# Reading a minibinder's interface with a Halorussus DUF7344 protein

The target, a DUF7344 domain-containing protein from Halorussus: MQNTTHSHTPTEQSLDTIFELVRNPRRRYAISVLSDRESPLSVSELAAAVARRTEDPDLDRPPATPDEVAGSLHHVHLPKMADANVVAYDAETGEVSLARADAVAPFVEAADDFQ

The starting design, a 71-residue minibinder: SNEGRKILKMLKKMTPEEREEFAKEFPEFKEYEKKNREKIKEEAKELGWSVEMLQIIILAYIYYLSLKRNQ

Structure prediction before any mutation:
């Protein structure tokens, strides 16, 4: 038995990618860092920058460490963003860059500016 | 190019009334909004954003695509 859905247009598929990626703040921050700096970055450099952006001195809890952020980037977020063609991630070298042809990244990054 | 960022900045500066007038020029946006009304509400709720903010991103992307098609 088939669960039939209507075919999505390329526009709808691209918007689905935007919605999926903006759900997690580490993905949004990672894209913002990659947009602001010369690529490629190492996962360690990216994680340190993302960790700094999630610091909040007003919270009564410790911030995520760069190592904790690097683990989530490596295991979860970078593979998801690479599968969506938003980043290029070489897990052997640990290098990350924005995909040059992907028009979706500016919209994912900008989502942090909308509160 | 920085087209996506420029479009988002432009739309963010509009009032809601100005954005509605602008959006009327894009039938694809109106069709998407009508077809996906409940999905947009659900995504905004999950993201913790207003429906308006999510609609701005959607409109910006559709406008961006329209610019590319007209070349």
């Amino acid at each position: 038995m088939q669960n039939t859905t209507h075919s999505h247009t390329p526009t709808e598929q691209s918007l689905d990618t935007i919605f999926e990626l903006v759900r997690n703040p580490r993905r949004r921050y990672a894209i913002s860092v990659l947009s602001d700096r010369e690529s490629p970055l190492s996962v360690s450099e990216l994680a340190a920058a993302v960790a700094r952006r999630t610091e909040d001195p007003d919270l009564d809890r410790p911030p995520a460490t760069p190592d904790e952020v690097a683990g989530s980037l490596h295991h979860v977020h970078l593979p998801k963003m690479a599968d969506a063609n938003v980043v290029a991630y070489d897990a052997e070298t640990g290098e990350v860059s924005l995909a040059r042809a992907d028009a979706v990244a500016p919209f994912v990054e900008a989502a942090d500016d909308f509160q | 190019s920085n087209e996506g960022r420029k479009i988002l900045k432009m739309l963010k500066k509009m009032t809601p009334e100005e954005r509605e007038e602008f959006a009327k020029e894009f039938p694809e946006f109106k069709e998407y909004e009508k077809k996906n009304r409940e999905k947009i509400k659900e995504e905004a709720k999950e993201l913790g954003w207003s429906v308006e903010m999510l609609q701005i991103i959607i409109l910006a992307y559709i406008y961006y695509l329209s610019l590319k098609r007209n070349q």

The site joined two stretches of the target, roughly T11 to R23 and A103 to F114. It offered hydrophobic side chains, including L15, F19 and F107, alongside acidic E12, D16 and E109. The binder met it with helices 1, 3 and 4.

All structures and outcomes here were predicted by computation, and none was measured. Each mutant was compared with the parent sequence, meaning the best design up to that point.

## 1. E28L and E43D

Together, E28L and E43D were predicted to leave the binder holding the target far less tightly. On helix 3, E28 had hydrogen-bonded to target T11, while E43 had lain against target F19 and formed a salt bridge with R23. Leucine cannot make that hydrogen bond and aspartate has less reach, but the mutant could not be placed reliably, so the cause stayed uncertain.

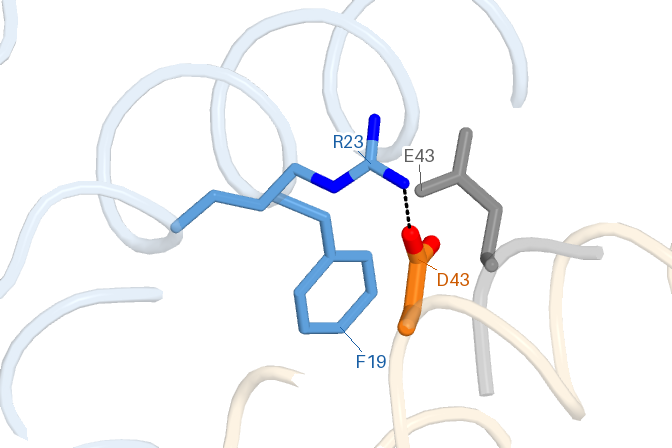
E43D beside target F19 and R23, with the old side chain gray, the new one orange and target residues blue. Only one of the repeated predictions is pictured each time, with dashes for its possible hydrogen bonds; the description keeps to bonds found in a majority of the models.

## 2. K9R and M53R

Predicted affinity after K9R and M53R stood above the parent's. Position 9, on helix 1, made no lasting contact with either side chain. On helix 4, R53 kept methionine's contact with target F114 and added a hydrogen bond to the target backbone at A111. Arginine's long stem and polar tip can do both jobs, which may explain the gain. This mutant became the parent sequence.

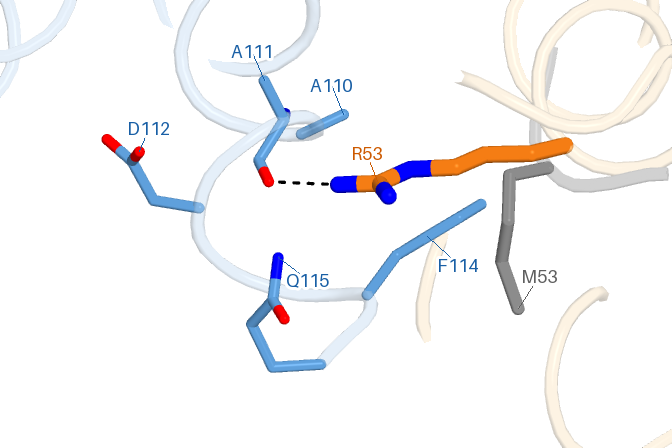
M53R near target A110, A111, F114 and Q115.

## 3. S1K and A60L

Set against the parent, the S1K/A60L mutant was computed to bind more weakly. The binder's first residue lost its backbone hydrogen bond to target D102. On helix 4, A60 had touched target F107, whereas leucine met P106, and binder L8 also lost F107. The added bulk may have disturbed neighboring packing.

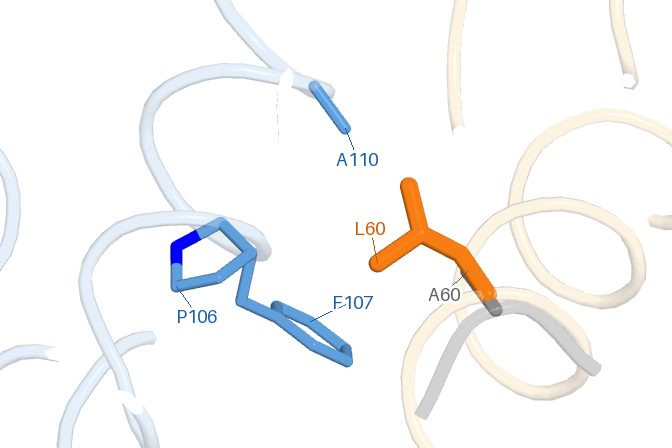
A60L near target P106, F107 and A110.

## 4. L47N and I56N

The L47N/I56N mutant was a much weaker binder than the parent in the prediction. L47, on helix 3, had rested on target V22 and R23, which asparagine only grazed. N56, on helix 4, gave up isoleucine's contact with target F114. Polar amides probably made poor substitutes on these largely nonpolar surfaces.

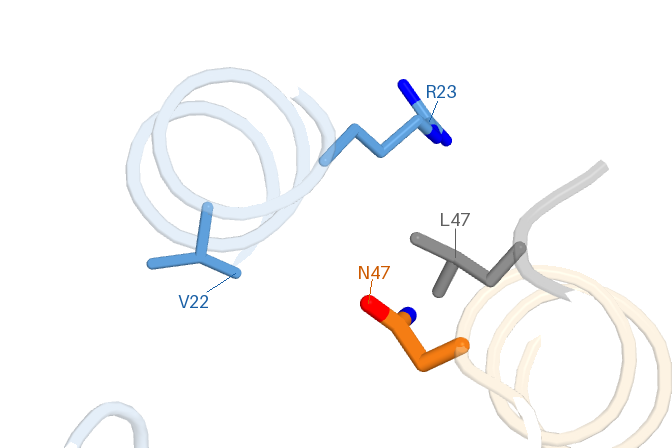
L47N beside target V22 and R23.

## 5. E28T, E43Q, L47W and Y61V

The binder bearing E28T, E43Q, L47W and Y61V was predicted to underperform the parent by a wide margin. It adopted a different pose: T28 moved from target T11 to F114, while Q43 and W47 left the target's R23 region for P106. On helix 4, V61 lost tyrosine's hydrogen bond to target S14 and its packing with L15 and I18. No single mutation could be blamed for so broad a rearrangement.

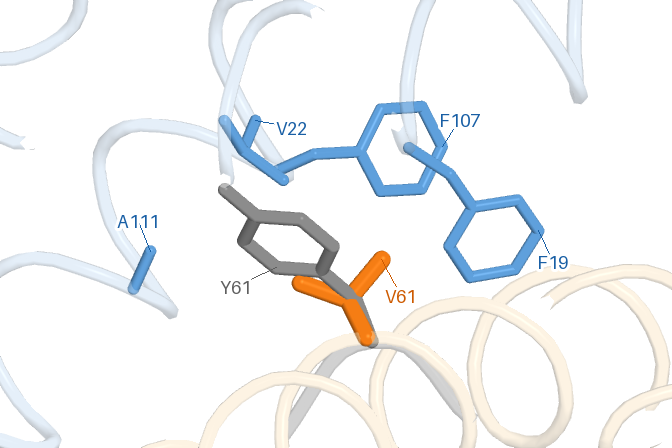
Y61V near target F19, V22, F107 and A111, with the old binder superimposed on the new pose.

## 6. E43R, W49I, I57A and I58L

Combining E43R, W49I, I57A and I58L likely gave a better binder than the parent, according to the model. The pose shifted. R43 stayed on target F19 but traded the salt bridge with R23 for one with D16. Loop residue 49 moved from target V22 and A111 to A110.

On helix 4, A57 settled against target P106 and F107, where isoleucine had only brushed I18 and F107. L58 kept target L15 and exchanged F19 for F107. Smaller side chains may have allowed closer seating, and binder R9 now paired with target E109. All four mutations entered the parent sequence.

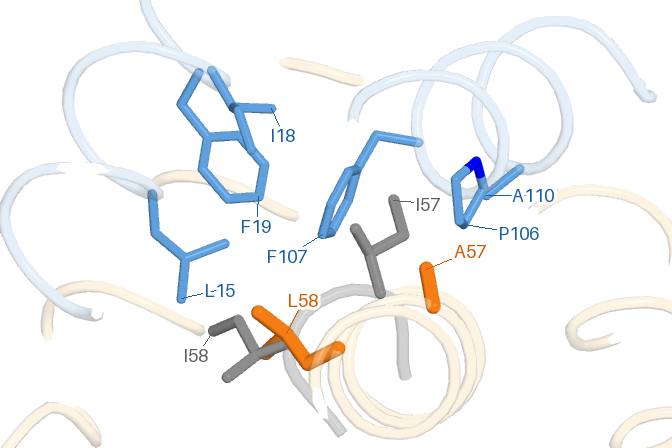
I57A and I58L among target L15, I18, F19, P106, F107 and A110.

## 7. L47Q and A57G

L47Q and A57G probably loosened binding greatly, the model suggested. L47 had covered target F19, V22 and A111, but glutamine hardly reached the surface. G57 lacked the methyl group that had met target P106 and F107, and glycine also tends to destabilize helices. Either loss of nonpolar contact could have driven the accompanying shift in pose.

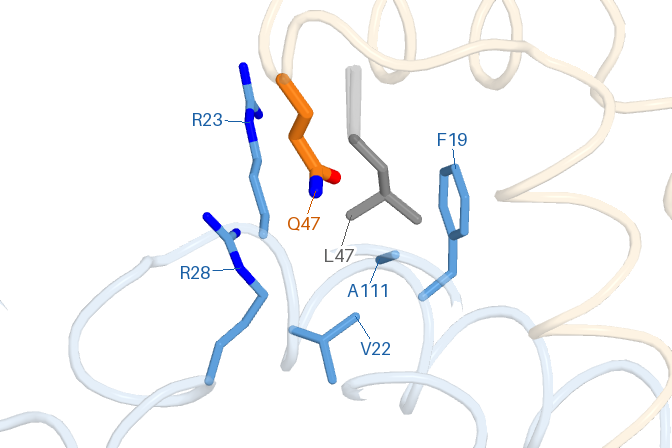
L47Q near target F19, V22, R23, R28 and A111.

## 8. Y32I, R43I, A60I and L65M

Computed affinity after Y32I, R43I, A60I and L65M fell below the parent's. On helix 3, I32 lost target E12 and nearly lost L15, while I43 kept target F19 but could not pair with D16. I60 still touched target P106, and position 65 remained marginal. The pose shifted and binder R9 parted from target E109, so lost charge pairing may have contributed.

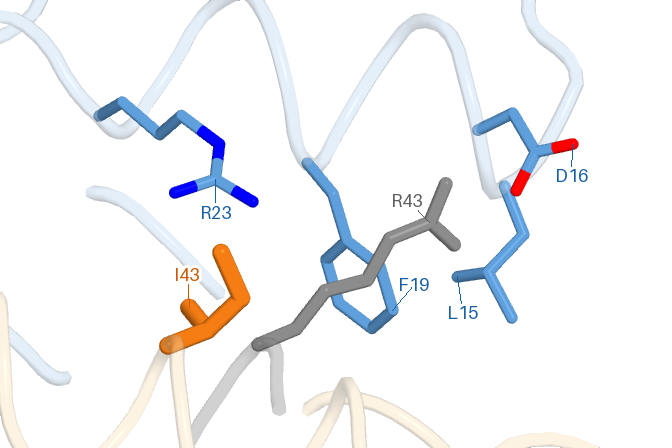
R43I near target L15, D16, F19 and R23.

## 9. L8Y and I62F

Compared with the parent, the L8Y/I62F mutant was expected to bind more tightly. On helix 1, Y8 retained leucine's contacts with target P106 and E109, extended to A110 and hydrogen-bonded to D113. On helix 4, F62 reached target L15, where isoleucine had made no lasting contact. Both rings plausibly filled unused space. Binder Y64 also gained a hydrogen bond to target E12. This mutant became the parent sequence.

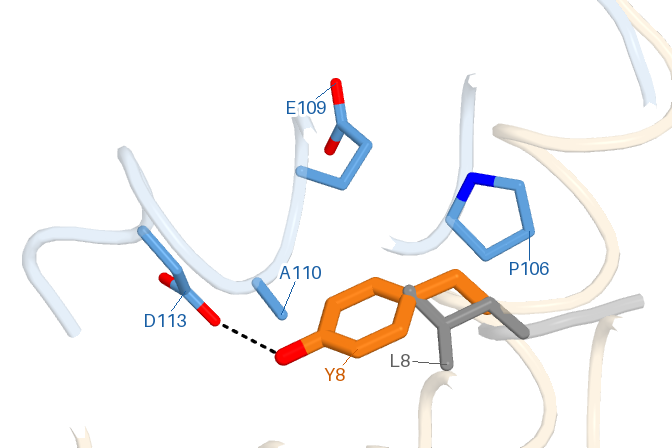
L8Y beside target P106, E109, A110 and D113.

## 10. N2H, K12N, R53Y and A60V

The N2H/K12N/R53Y/A60V mutant was modelled as a far weaker binder than the parent. N12, on helix 1, lost lysine's salt bridge to target D113, and Y53 replaced another positive side chain beside that acid. Removing both charges was a plausible cause. H2 lost only faint contacts, and V60 stayed on target P106, though binder Y8 no longer did.

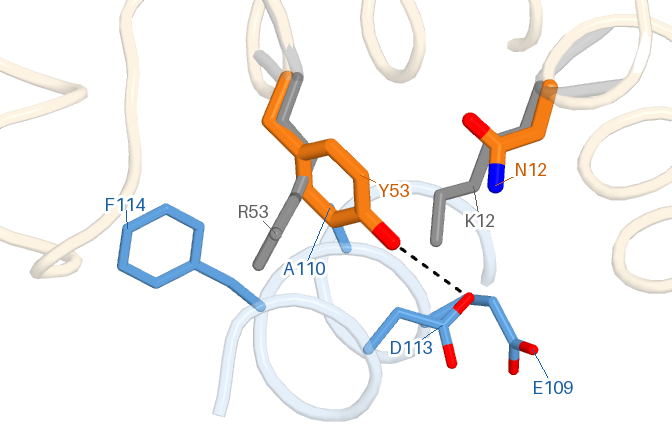
R53Y and K12N near target E109, A110, D113 and F114, with the old binder superimposed on the new pose.

## 11. K12S, K39T, L47F and Y61W

The binder carrying K12S, K39T, L47F and Y61W trailed the parent in predicted binding. The lysine mutations removed salt bridges to target D113 and D16, respectively. F47 added target F19 to its V22 contact. W61 spread onto target T11 and S14 but lost tyrosine's hydrogen bond to the Q13 backbone. The extra packing apparently did not repay the polar losses.

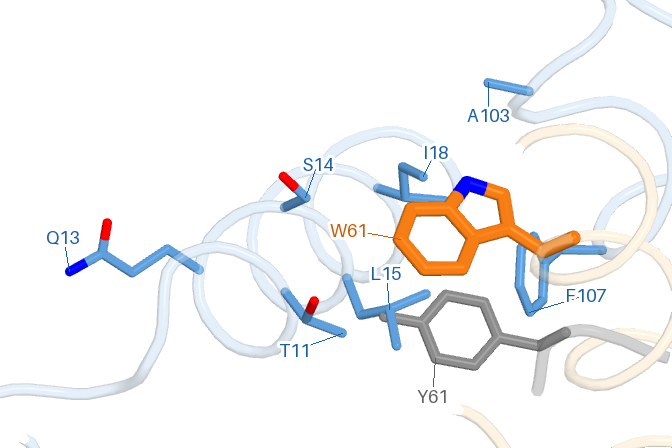
Y61W among target T11, Q13, S14, L15, I18, A103 and F107.

## 12. R53Q and Y61W

R53Q with Y61W likely made a poorer binder than the parent, by the computed result. Neutral Q53 only skimmed target A110 and D113, where arginine had packed. W61 again lost the bond to target Q13, and binder Y64 again let go of target E12. That repetition suggested tryptophan disturbed its neighbors, although it was never tested alone.

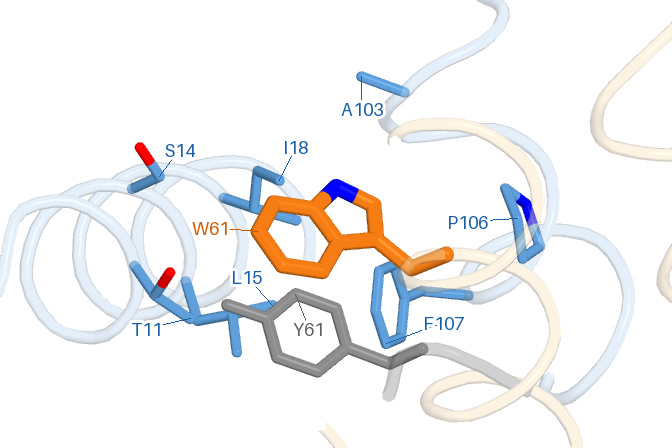
Y61W among target T11, S14, L15, I18, A103, P106 and F107.

## 13. Y32I and Y64H

Y32I and Y64H were predicted to loosen the binder's hold. I32 exchanged target L15 for E12. On helix 4, the shorter H64 kept target D102 and A103 but lost tyrosine's hydrogen bond to E12. Binder F62 also left target L15, so poorer coverage of that leucine may have outweighed new polar contacts elsewhere.

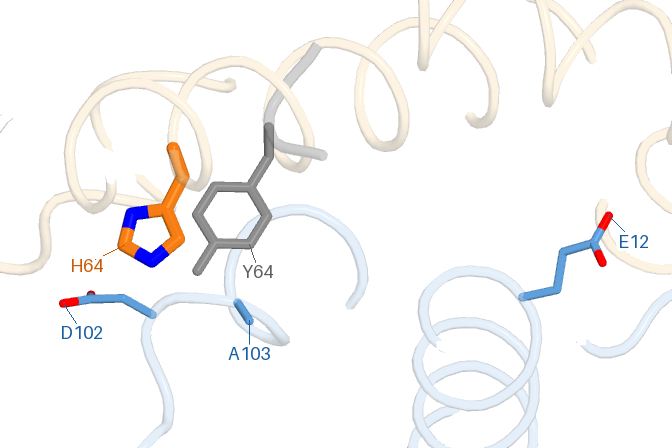
Y64H near target E12, D102 and A103.

## 14. E3L, R43Y, E46D and A57I

Modelled affinity after E3L, R43Y, E46D and A57I stood far below the parent's. Locally, the changes looked reasonable. L3 removed a negative charge near target D102, Y43 kept target F19 and hydrogen-bonded to D16, and D46 paired with target R23. I57 added target A110 to its contacts. Binder L54 lost target F107, hinting at crowding from I57, but the contacts did not account for so large a drop.

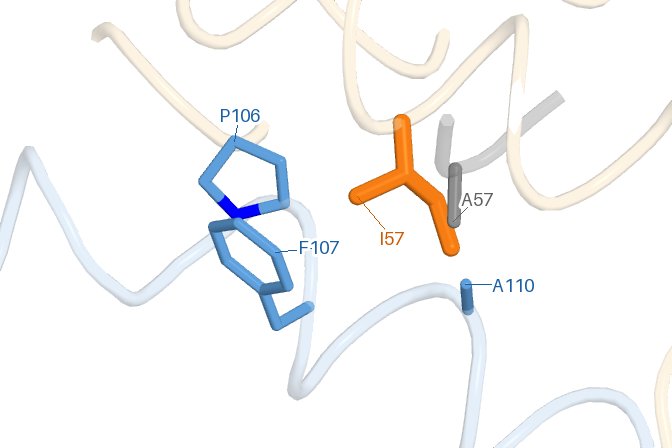
A57I against target P106, F107 and A110.

## 15. G4S and I49V

Relative to the parent, the G4S/I49V mutant bound more weakly in the prediction. On helix 1, S4 kept glycine's backbone bond to target D102 and added hydrogen bonding and packing there. The shorter V49 nearly lost target A110 and A111, and binder E3 and R5 also lost contacts. These changes did not single out a cause.

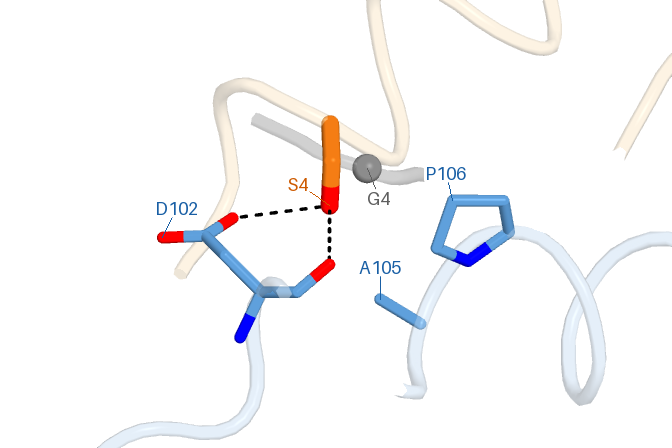
G4S near target D102, A105 and P106.

## 16. R43K, I49V, L54F and Y61N

The R43K/I49V/L54F/Y61N mutant was about equal to the parent in predicted binding, and was not kept. K43 stayed on target F19, and F54 preserved leucine's contacts with target F19 and F107. V49 again made little contact. N61 lost much of tyrosine's packing but kept target F107 and hydrogen-bonded to the A103 backbone. Broader contacts by binder L47 may have compensated.

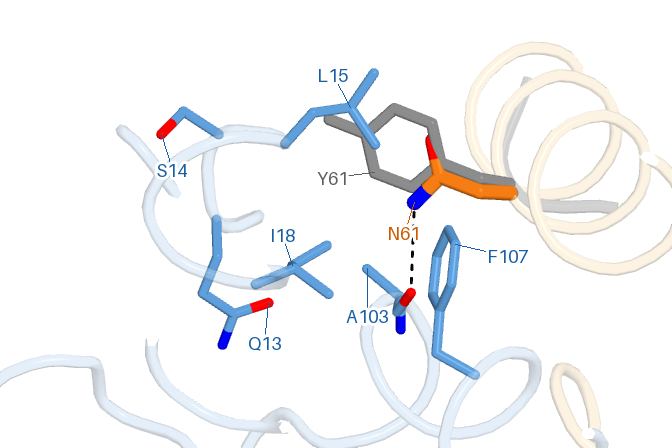
Y61N near target Q13, S14, L15, I18, A103 and F107.

## 17. S1K and Y64N

The binder bearing S1K and Y64N was computed to underperform the parent. Position 1 had no lasting contact before or after. N64 lost the hydrogen bond to target E12 and scarcely reached D102 or A103. As with histidine, the shorter side chain seemed unable to span these two parts of the target.

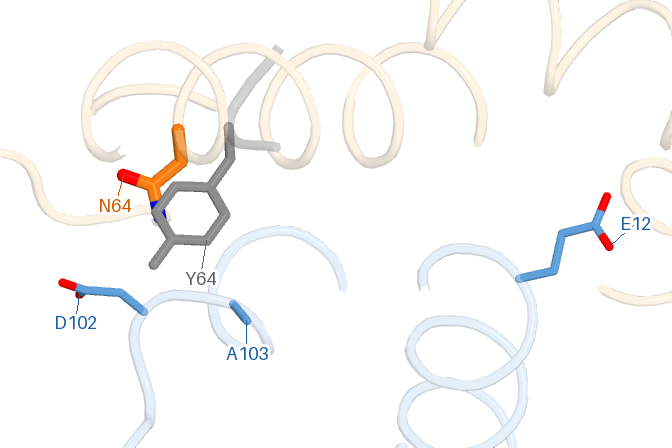
Y64N near target E12, D102 and A103.

## The best design

Mutant 9 was best overall, with a confidently modelled interface and predicted binding far stronger than the starting design's. It carried L8Y, K9R, E43R, W49I, M53R, I57A, I58L and I62F.

Its sequence: SNEGRKIYRMLKKMTPEEREEFAKEFPEFKEYEKKNREKIKERAKELGISVERLQIALLAYFYYLSLKRNQ

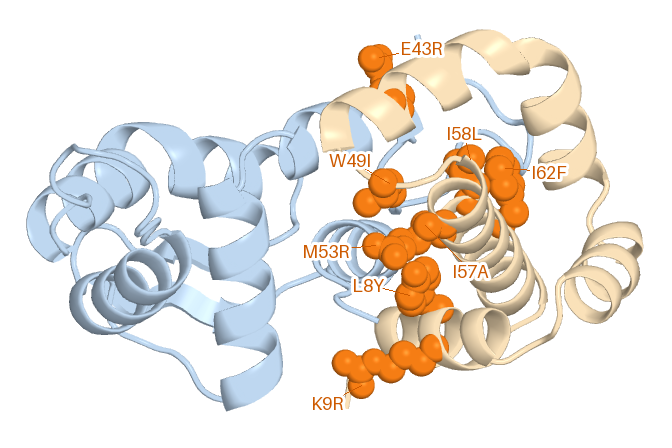
The final complex, with the target pale blue, the binder pale orange and side chains that differ from the start as orange spheres.

## What the predictions favor

Since mutations always came in groups, these preferences are inferences. The predictions favored a hydrophobic center, with binder L47, L54, L58, Y61 and F62 covering target L15, I18, F19, V22 and F107. Alanine suited binder positions 57 and 60, against target P106 and F107. Positions 54 and 61 had some latitude, since phenylalanine and asparagine were tolerated there in combination.

Around that center, they favored positive side chains facing acids: binder R5 and R9 at target E109, K12 and R53 at D113, and K39 at D16. Arginine or lysine suited binder position 43, over target F19. Binder Y8 and Y64 combined packing with hydrogen bonds to target D113 and E12, respectively.

The changes to avoid, on these predictions, were polar amides at binder position 47, glycine or isoleucine at 57, added bulk at 60, tryptophan at 61, shorter side chains at 32 or 64, and loss of positive charge facing target D113.